Binder design against an HNH endonuclease signature motif protein

The target is an HNH endonuclease signature motif containing protein from Tateyamaria sp., possibly a single domain of it.

Target sequence: MVGKRAPTVERFWEKVEVTDSDSCWNWQASTNGAGYGMLWSPEYGRKILAHRFSFEVANGPLPPNSLVLHSCDNRACVNPNHLRIGTFKDNVADIGRVEARRCATT

Starting binder sequence: DPYYLSNMSEEELENFKKIMIANAKYLKKEYLKTPPEERKVLLKVFLSPENVKKNLNKQIKYLKKEKRKFAKKIIKEIIEEKKKIIKELEKEQ

All structures and binding effects described here come from computation rather than measurement.

The first variant makes two swaps in the starting binder, Asn7Phe and Glu38Ser. Given these, the model expects improved binding. Glu38, in the binder's second helix, rests against target Val18, whereas Ser38 hydrogen-bonds to the backbone of target Val18 and Thr19. Position 7 has no stable contact before or after, so the short hydroxyl side chain is the likelier contributor, although neither swap is tested alone. Both are kept, and this variant becomes the reference, the best design so far and the basis for further swaps.

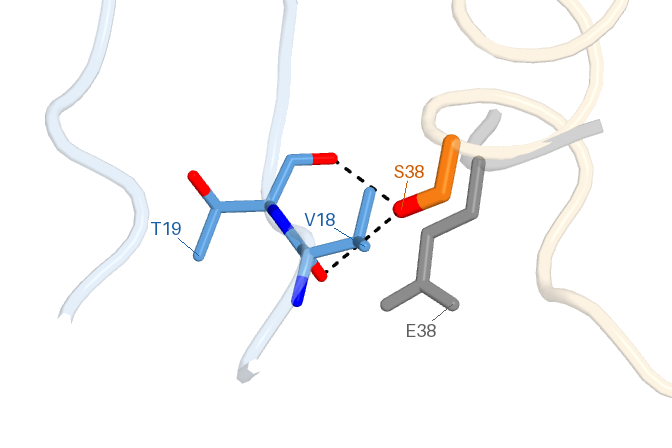
Glu38Ser beside target Val18 and Thr19, with the old side chain in gray, the new one in orange and target residues in blue. The close-ups each come from a single predicted structure, whose polar contacts are dashed; the text follows the consensus of the predictions, so the two can differ.

Introduced into the reference, Ala22Asn and Phe46Ile produce a large loss in predicted binding. Phe46, in the second helix, fills a hydrophobic pocket formed by target Trp13, Trp25, Val57, Ala58 and Pro80. Isoleucine no longer reaches Val57 or Ala58, and the binder shifts. Position 22 only grazes the target either way, which points to an underfilled pocket.

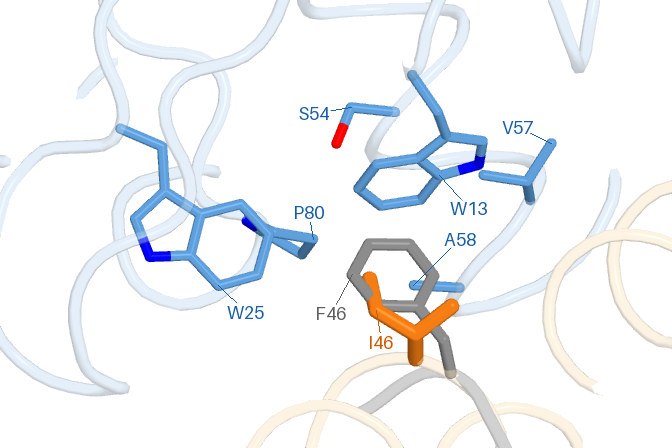
Phe46Ile among target Trp13, Trp25, Val57, Ala58 and Pro80.

The binder with Leu5Tyr, Tyr26Trp, Glu37Asp and Phe46Val is predicted to underperform the reference. Val46 retains only the pocket's two tryptophans, and the binder again moves. Its Trp26 keeps the contacts of the tyrosine, while positions 5 and 37 give up only marginal ones, so the missing ring at 46 is the most plausible cause.

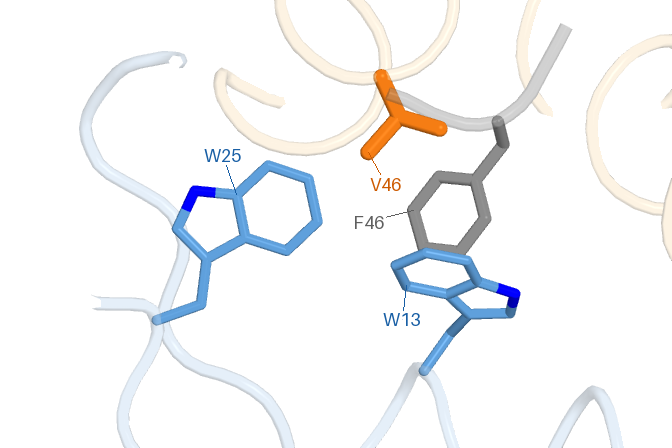
Phe46Val with target Trp13 and Trp25, the old binder superposed on the new pose.

Given Ile19Val, Ala22Ile, Val41Arg and Phe46His, the model expects greatly diminished binding. It cannot place this variant reliably, so there are no new contacts to interpret. In the reference, Ile19 lies against target Tyr44 and Phe53, and Val41 against target Asp20, Ser21 and Trp25. Disturbing both sites while offering the hydrophobic pocket a more polar ring may be too much at once.

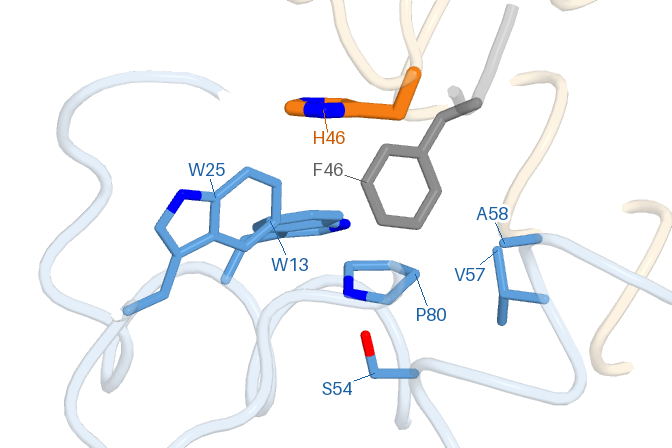
Phe46His with target Trp13, Trp25, Val57, Ala58 and Pro80.

Introduced together, Asn15Ile, Phe16Tyr, Thr34Tyr and Asn55Arg produce a predicted gain in binding. Two previously idle positions join the interface: Ile15, in the first helix, meets target Glu43 and Tyr44, and Tyr34, in a loop, covers target Val18. Tyr16 keeps a ring against target Gly60 and Pro61 while adding a hydrogen bond to the backbone of Glu56. Arg55, in the third helix, preserves a hydrogen bond to the backbone of target Asn59. The benefit probably reflects broader coverage, and all four swaps enter the reference.

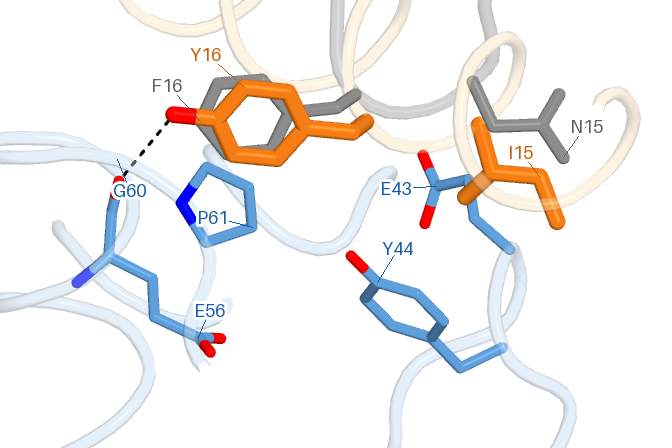
Phe16Tyr and Asn15Ile with target Glu43, Tyr44, Glu56, Gly60 and Pro61.

The binder with Phe7Gln, Tyr16Gln, Met20Tyr and Leu27Gln falls far below the reference in predicted binding. Phe7, which by now lies on target Pro63 and Pro64, gives way to a glutamine that hardly reaches the surface. Gln16 and Tyr20 both hydrogen-bond to target Glu56, but the binder shifts and its Tyr4 leaves target Leu62 and Pro63. New polar bonds apparently cannot replace aromatic packing along this proline-rich loop.

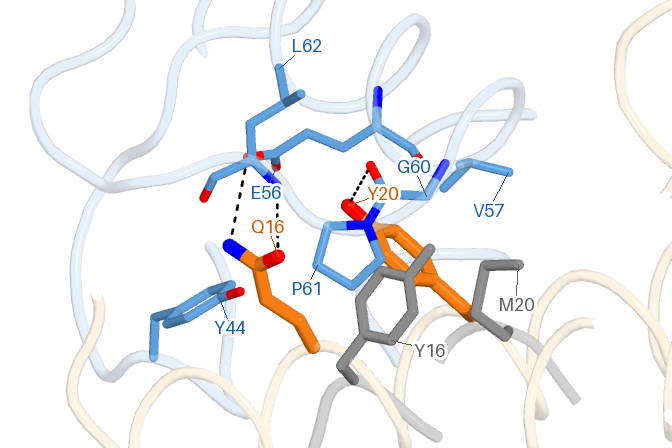
Tyr16Gln and Met20Tyr with target Glu56, Val57, Gly60, Pro61 and Leu62.

Given Asp1Glu, Tyr26Ile, Leu27Gln and Val41Phe, expected binding is sharply diminished. Binder Tyr26 and Leu27 both cover target Trp13, but their replacements lie by target Asn81 and Asn59, respectively, and position 41 moves from target Ser21 to Pro63 and Ile85. Such different partners indicate a substantially displaced binder, perhaps because the first helix has lost its hold around Trp13.

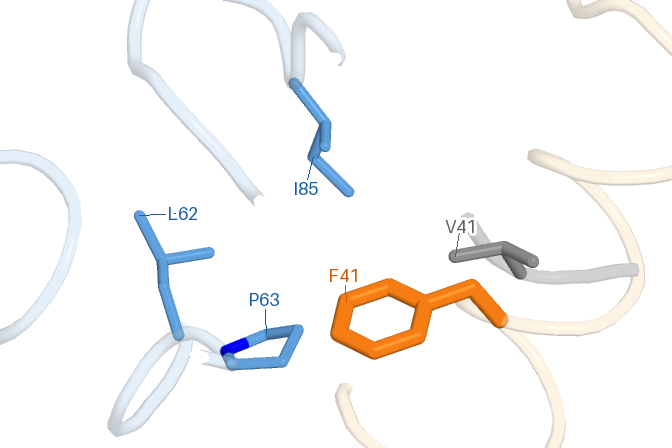
Val41Phe with target Leu62, Pro63 and Ile85, the old binder superposed on the new pose.

Introduced into the reference, Glu37Arg, Val45Ala, Phe46Trp and Arg55Tyr produce a loss in computed binding. The contacts explain this only partly, since Arg37 removes a like-charge pairing with target Asp20, and Trp46 keeps the pocket contacts and hydrogen-bonds to the backbone of target Ser54. On the other hand, Ala45 scarcely reaches target Pro80, and Tyr55 lacks the hydrogen bond to target Asn59.

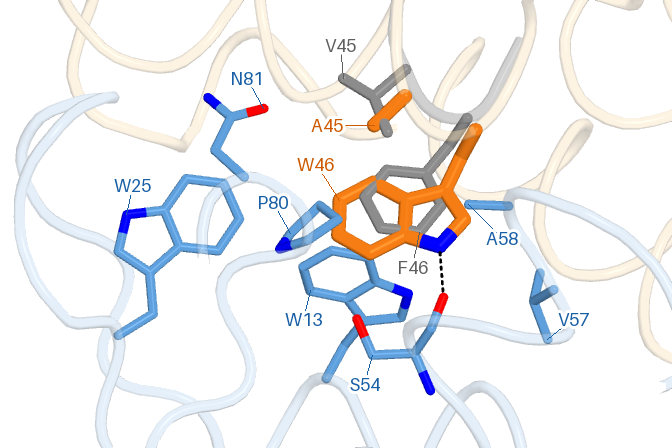
Phe46Trp and Val45Ala among target Trp13, Trp25, Ser54, Ala58 and Pro80.

The binder with Leu27Met and Val45Asn is predicted to outbind the reference. Met27 takes over the leucine's contact with target Trp13, while Asn45 keeps the valine's contact with target Pro80 and adds Ala58. Binder Glu37 also now packs against target Asp20 without the close approach of their charges. A small polar residue may suit the pocket's rim, though the effects of the two swaps cannot be separated. Both pass into the new reference.

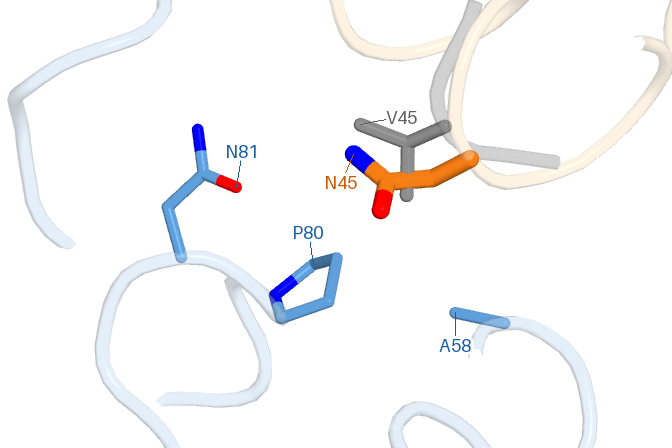
Val45Asn beside target Ala58, Pro80 and Asn81.

Given Ala22Trp and Glu37Arg, the model expects much weaker binding and finds no dependable arrangement of the complex. Arginine should in principle complement target Asp20, which Glu37 contacts. Ala22 just brushes target Val9, and a tryptophan there may have too little room, but this remains conjecture.

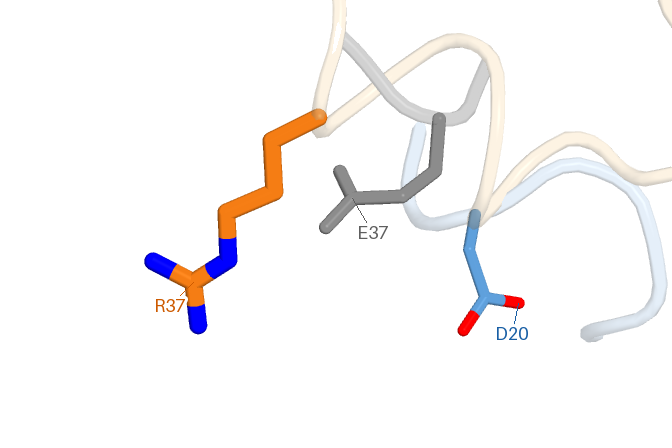
Glu37Arg near target Asp20, the variant superposed on the earlier design's pose.

Placed in the reference, Tyr26Gln and Leu56Phe produce a steep predicted loss, again without a trustworthy pose. Binder Tyr26 ordinarily covers target Val9 and Trp13, and binder Leu56 sits against target Gly60 and Pro61. Either the removal of a ring at the first site or the added bulk at the second could be responsible.

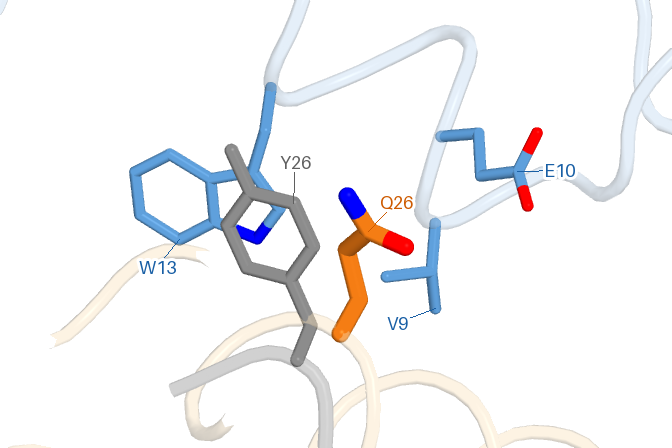
Tyr26Gln with target Val9, Glu10 and Trp13, the variant superposed on the earlier design's pose.

The binder with Ser38Gly and Val41Phe is predicted to trail the reference by a wide margin. Ser38 at this stage hydrogen-bonds to the backbone of target Thr19 and Asp20, whereas glycine offers only a main-chain bond to Thr19. Phe41 adds contacts with target Pro80 and Asn81, yet binder Pro35 comes away from target Val18 and Thr19. The missing hydroxyl, the larger ring or both may unseat the binder from this loop.

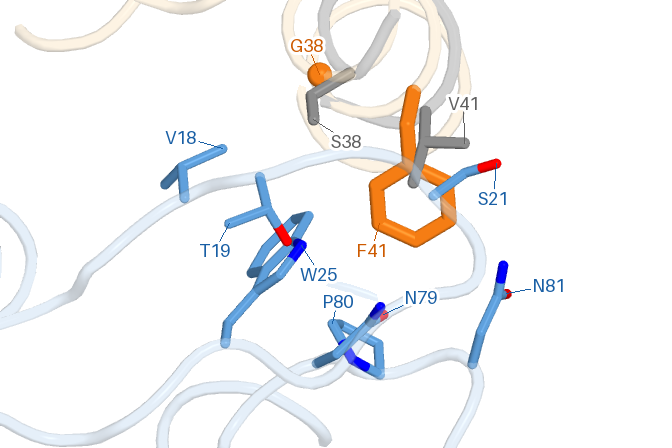
Val41Phe and Ser38Gly with target Val18, Thr19, Ser21, Trp25, Pro80 and Asn81.

Given Val41Pro and Phe46Ile, modelled binding is greatly diminished. Pro41 loses the valine's contacts with target Ser21 and Trp25 and may distort the second helix, since proline cannot donate a backbone hydrogen bond. Ile46 touches only target Trp13 and Trp25, consistent with the earlier signs that branched aliphatic residues cannot span the pocket.

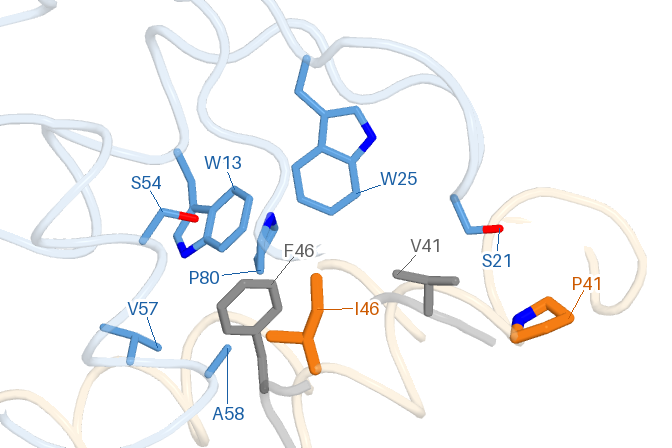
Phe46Ile and Val41Pro with target Trp13, Ser21, Trp25, Val57, Ala58 and Pro80.

Introduced into the reference, Val41Ala and Asn51Asp produce essentially no net change in predicted binding. Ala41 still meets target Ser21 and Trp25, and position 51 was only marginally involved. Binder Glu37 gains hydrogen bonds to target Ser21 as binder Ser38 loses one to target Thr19. Position 41 thus seems to tolerate a smaller residue, but neither swap is retained.

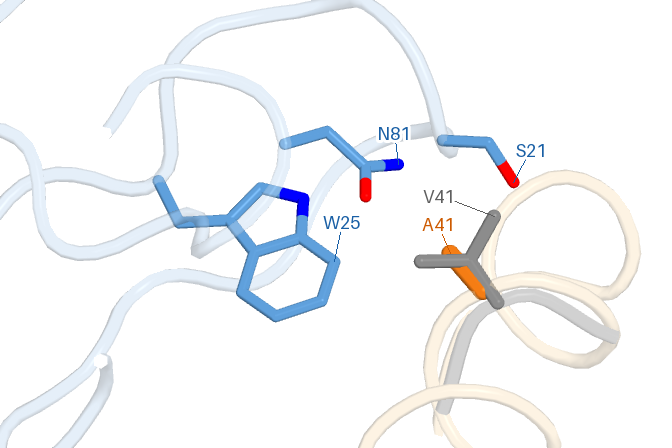
Val41Ala beside target Ser21, Trp25 and Asn81.

The binder with Phe7Leu, Met20Tyr, Asn45Gln and Arg55Tyr is expected to underperform the reference. Leu7 loses the ring's contacts with target Pro63 and Pro64, and the longer Gln45 exchanges contact with target Ala58 for a hydrogen bond to Asn81. Tyr20 and Tyr55 keep their predecessors' partners, so the lost packing at 7 and 45 is the more visible explanation.

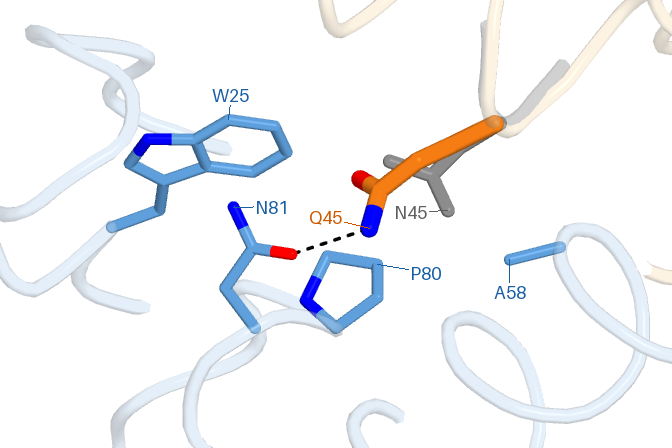
Asn45Gln with target Trp25, Ala58, Pro80 and Asn81.

Given Leu5Phe and Arg55His, the model expects severely diminished binding. Position 5 stays on target Pro61, but His55 engages target Ala58, whereas the arginine lay against Asn59. The binder shifts, and its Tyr34 and Pro35 leave target Val18 and Thr19. A change at one side of the interface seems to cost contacts at the other.

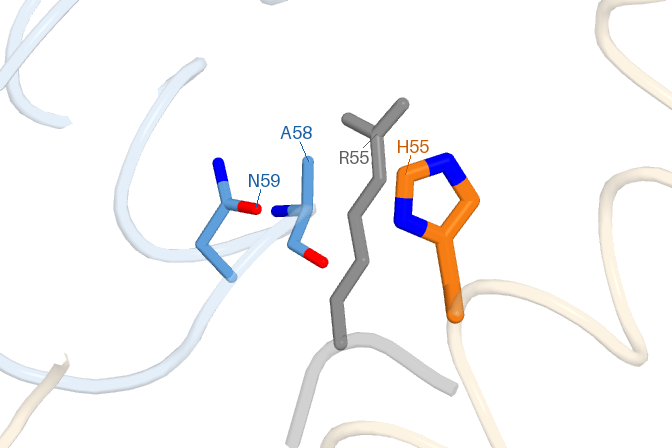
Arg55His with target Ala58 and Asn59, the old binder superposed on the new pose.

Introduced together, Pro35Ser, Ser38Met, Asn45Val and Ile86Leu produce a loss in predicted binding. Ser35 gives up the proline's packing against target Val18 and Thr19. Met38 touches target Thr19, Asp20 and Trp25 but cannot reproduce the serine's hydrogen bonds. Val45 loses target Ala58, and position 86 makes no stable contact. A looser fit along the target's Val18 loop is a likely contributor.

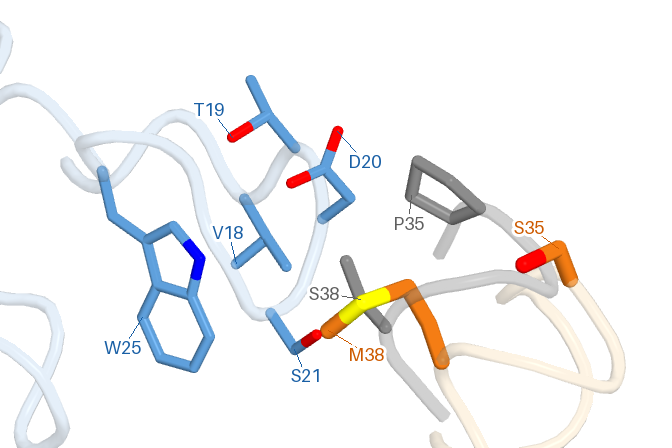
Ser38Met and Pro35Ser with target Val18, Thr19, Asp20, Ser21 and Trp25.

The binder with Ile19Trp and Pro35Asn is predicted to fall far short of the reference. Trp19 keeps the isoleucine's partners, reaches target Thr8 and hydrogen-bonds to target Glu43. However, nearby binder Tyr16 loses its hydrogen bond to target Glu56 and its packing against Gly60, which suggests crowding. Asn35 also abandons target Val18 and Thr19, so either swap may carry the cost.

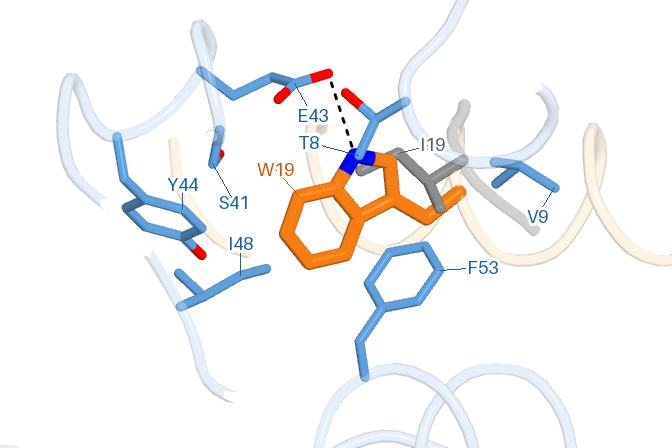
Ile19Trp among target Thr8, Glu43, Tyr44 and Phe53.

Given Asn23Leu and Pro35Phe, the model expects far weaker binding and cannot settle on a placement. In the reference, Asn23 lies against target Val9 and Val57 and hydrogen-bonds to Trp13. Leucine is similar in size but cannot make that bond, and replacing Pro35 may also reshape the binder loop that meets target Val18 and Thr19.

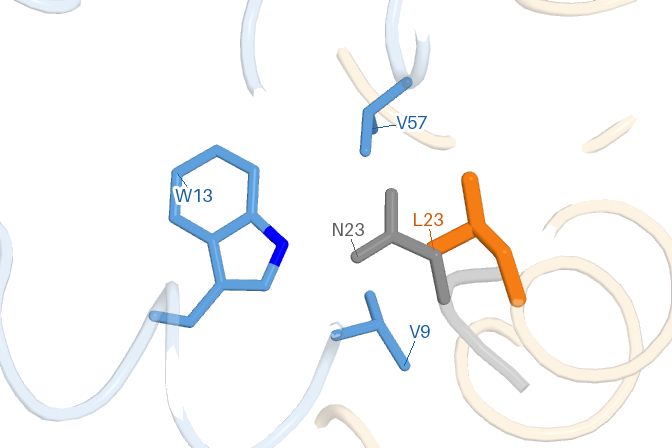
Asn23Leu with target Val9, Trp13 and Val57.

The best design overall is the reference established by Leu27Met and Val45Asn, which also carries Asn7Phe, Asn15Ile, Phe16Tyr, Thr34Tyr, Glu38Ser and Asn55Arg. It is predicted to bind far better than the starting binder, and its interface is modelled with confidence.

Final binder sequence: DPYYLSFMSEEELEIYKKIMIANAKYMKKEYLKYPPESRKVLLKNFLSPENVKKRLNKQIKYLKKEKRKFAKKIIKEIIEEKKKIIKELEKEQ

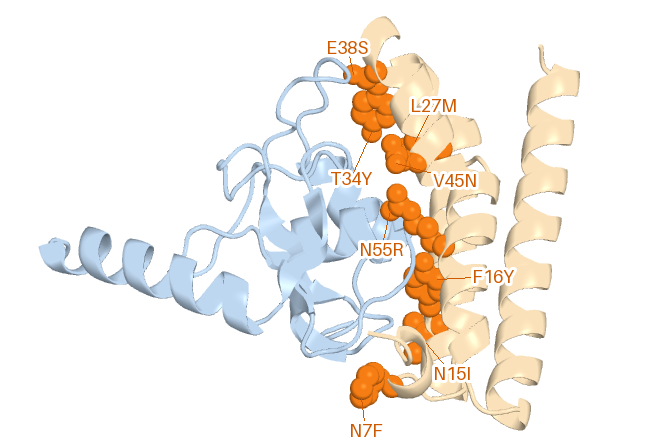
The whole final complex, with the target in pale blue, the binder in pale orange and side chains that differ from the start as orange spheres.

Because the swaps always come in groups, the preferences at single positions are inferences. At the centre, the predictions favor phenylalanine at binder position 46, in the pocket lined by target Trp13, Val57, Ala58 and Pro80, with asparagine at 45 on the rim. They favor surrounding target Trp13 with the binder's hydrogen-bonding Asn23, aromatic Tyr26 and hydrophobic Met27 and Leu42. Along the target loop from Val18 to Ser21, the preferred binder offers Tyr34 and Pro35 for packing, Ser38 for hydrogen bonds to the backbone, and a small valine or alanine at 41.

On the other flank, the predictions favor binder rings at 4, 7 and 16 against the target stretch from Gly60 to Pro64, with Tyr16 also bonding to the target backbone and binder Arg55 and Leu56 alongside. Isoleucines at 15 and 19 suit the patch around target Tyr44. The predictions disfavor variants that shrink position 46, replace interface rings with glutamine, enlarge 19, 22 or 41, put proline at 41, or give up Pro35 or Ser38. Extra contacts from a larger side chain appear to be worth little when they come at the expense of those already in place.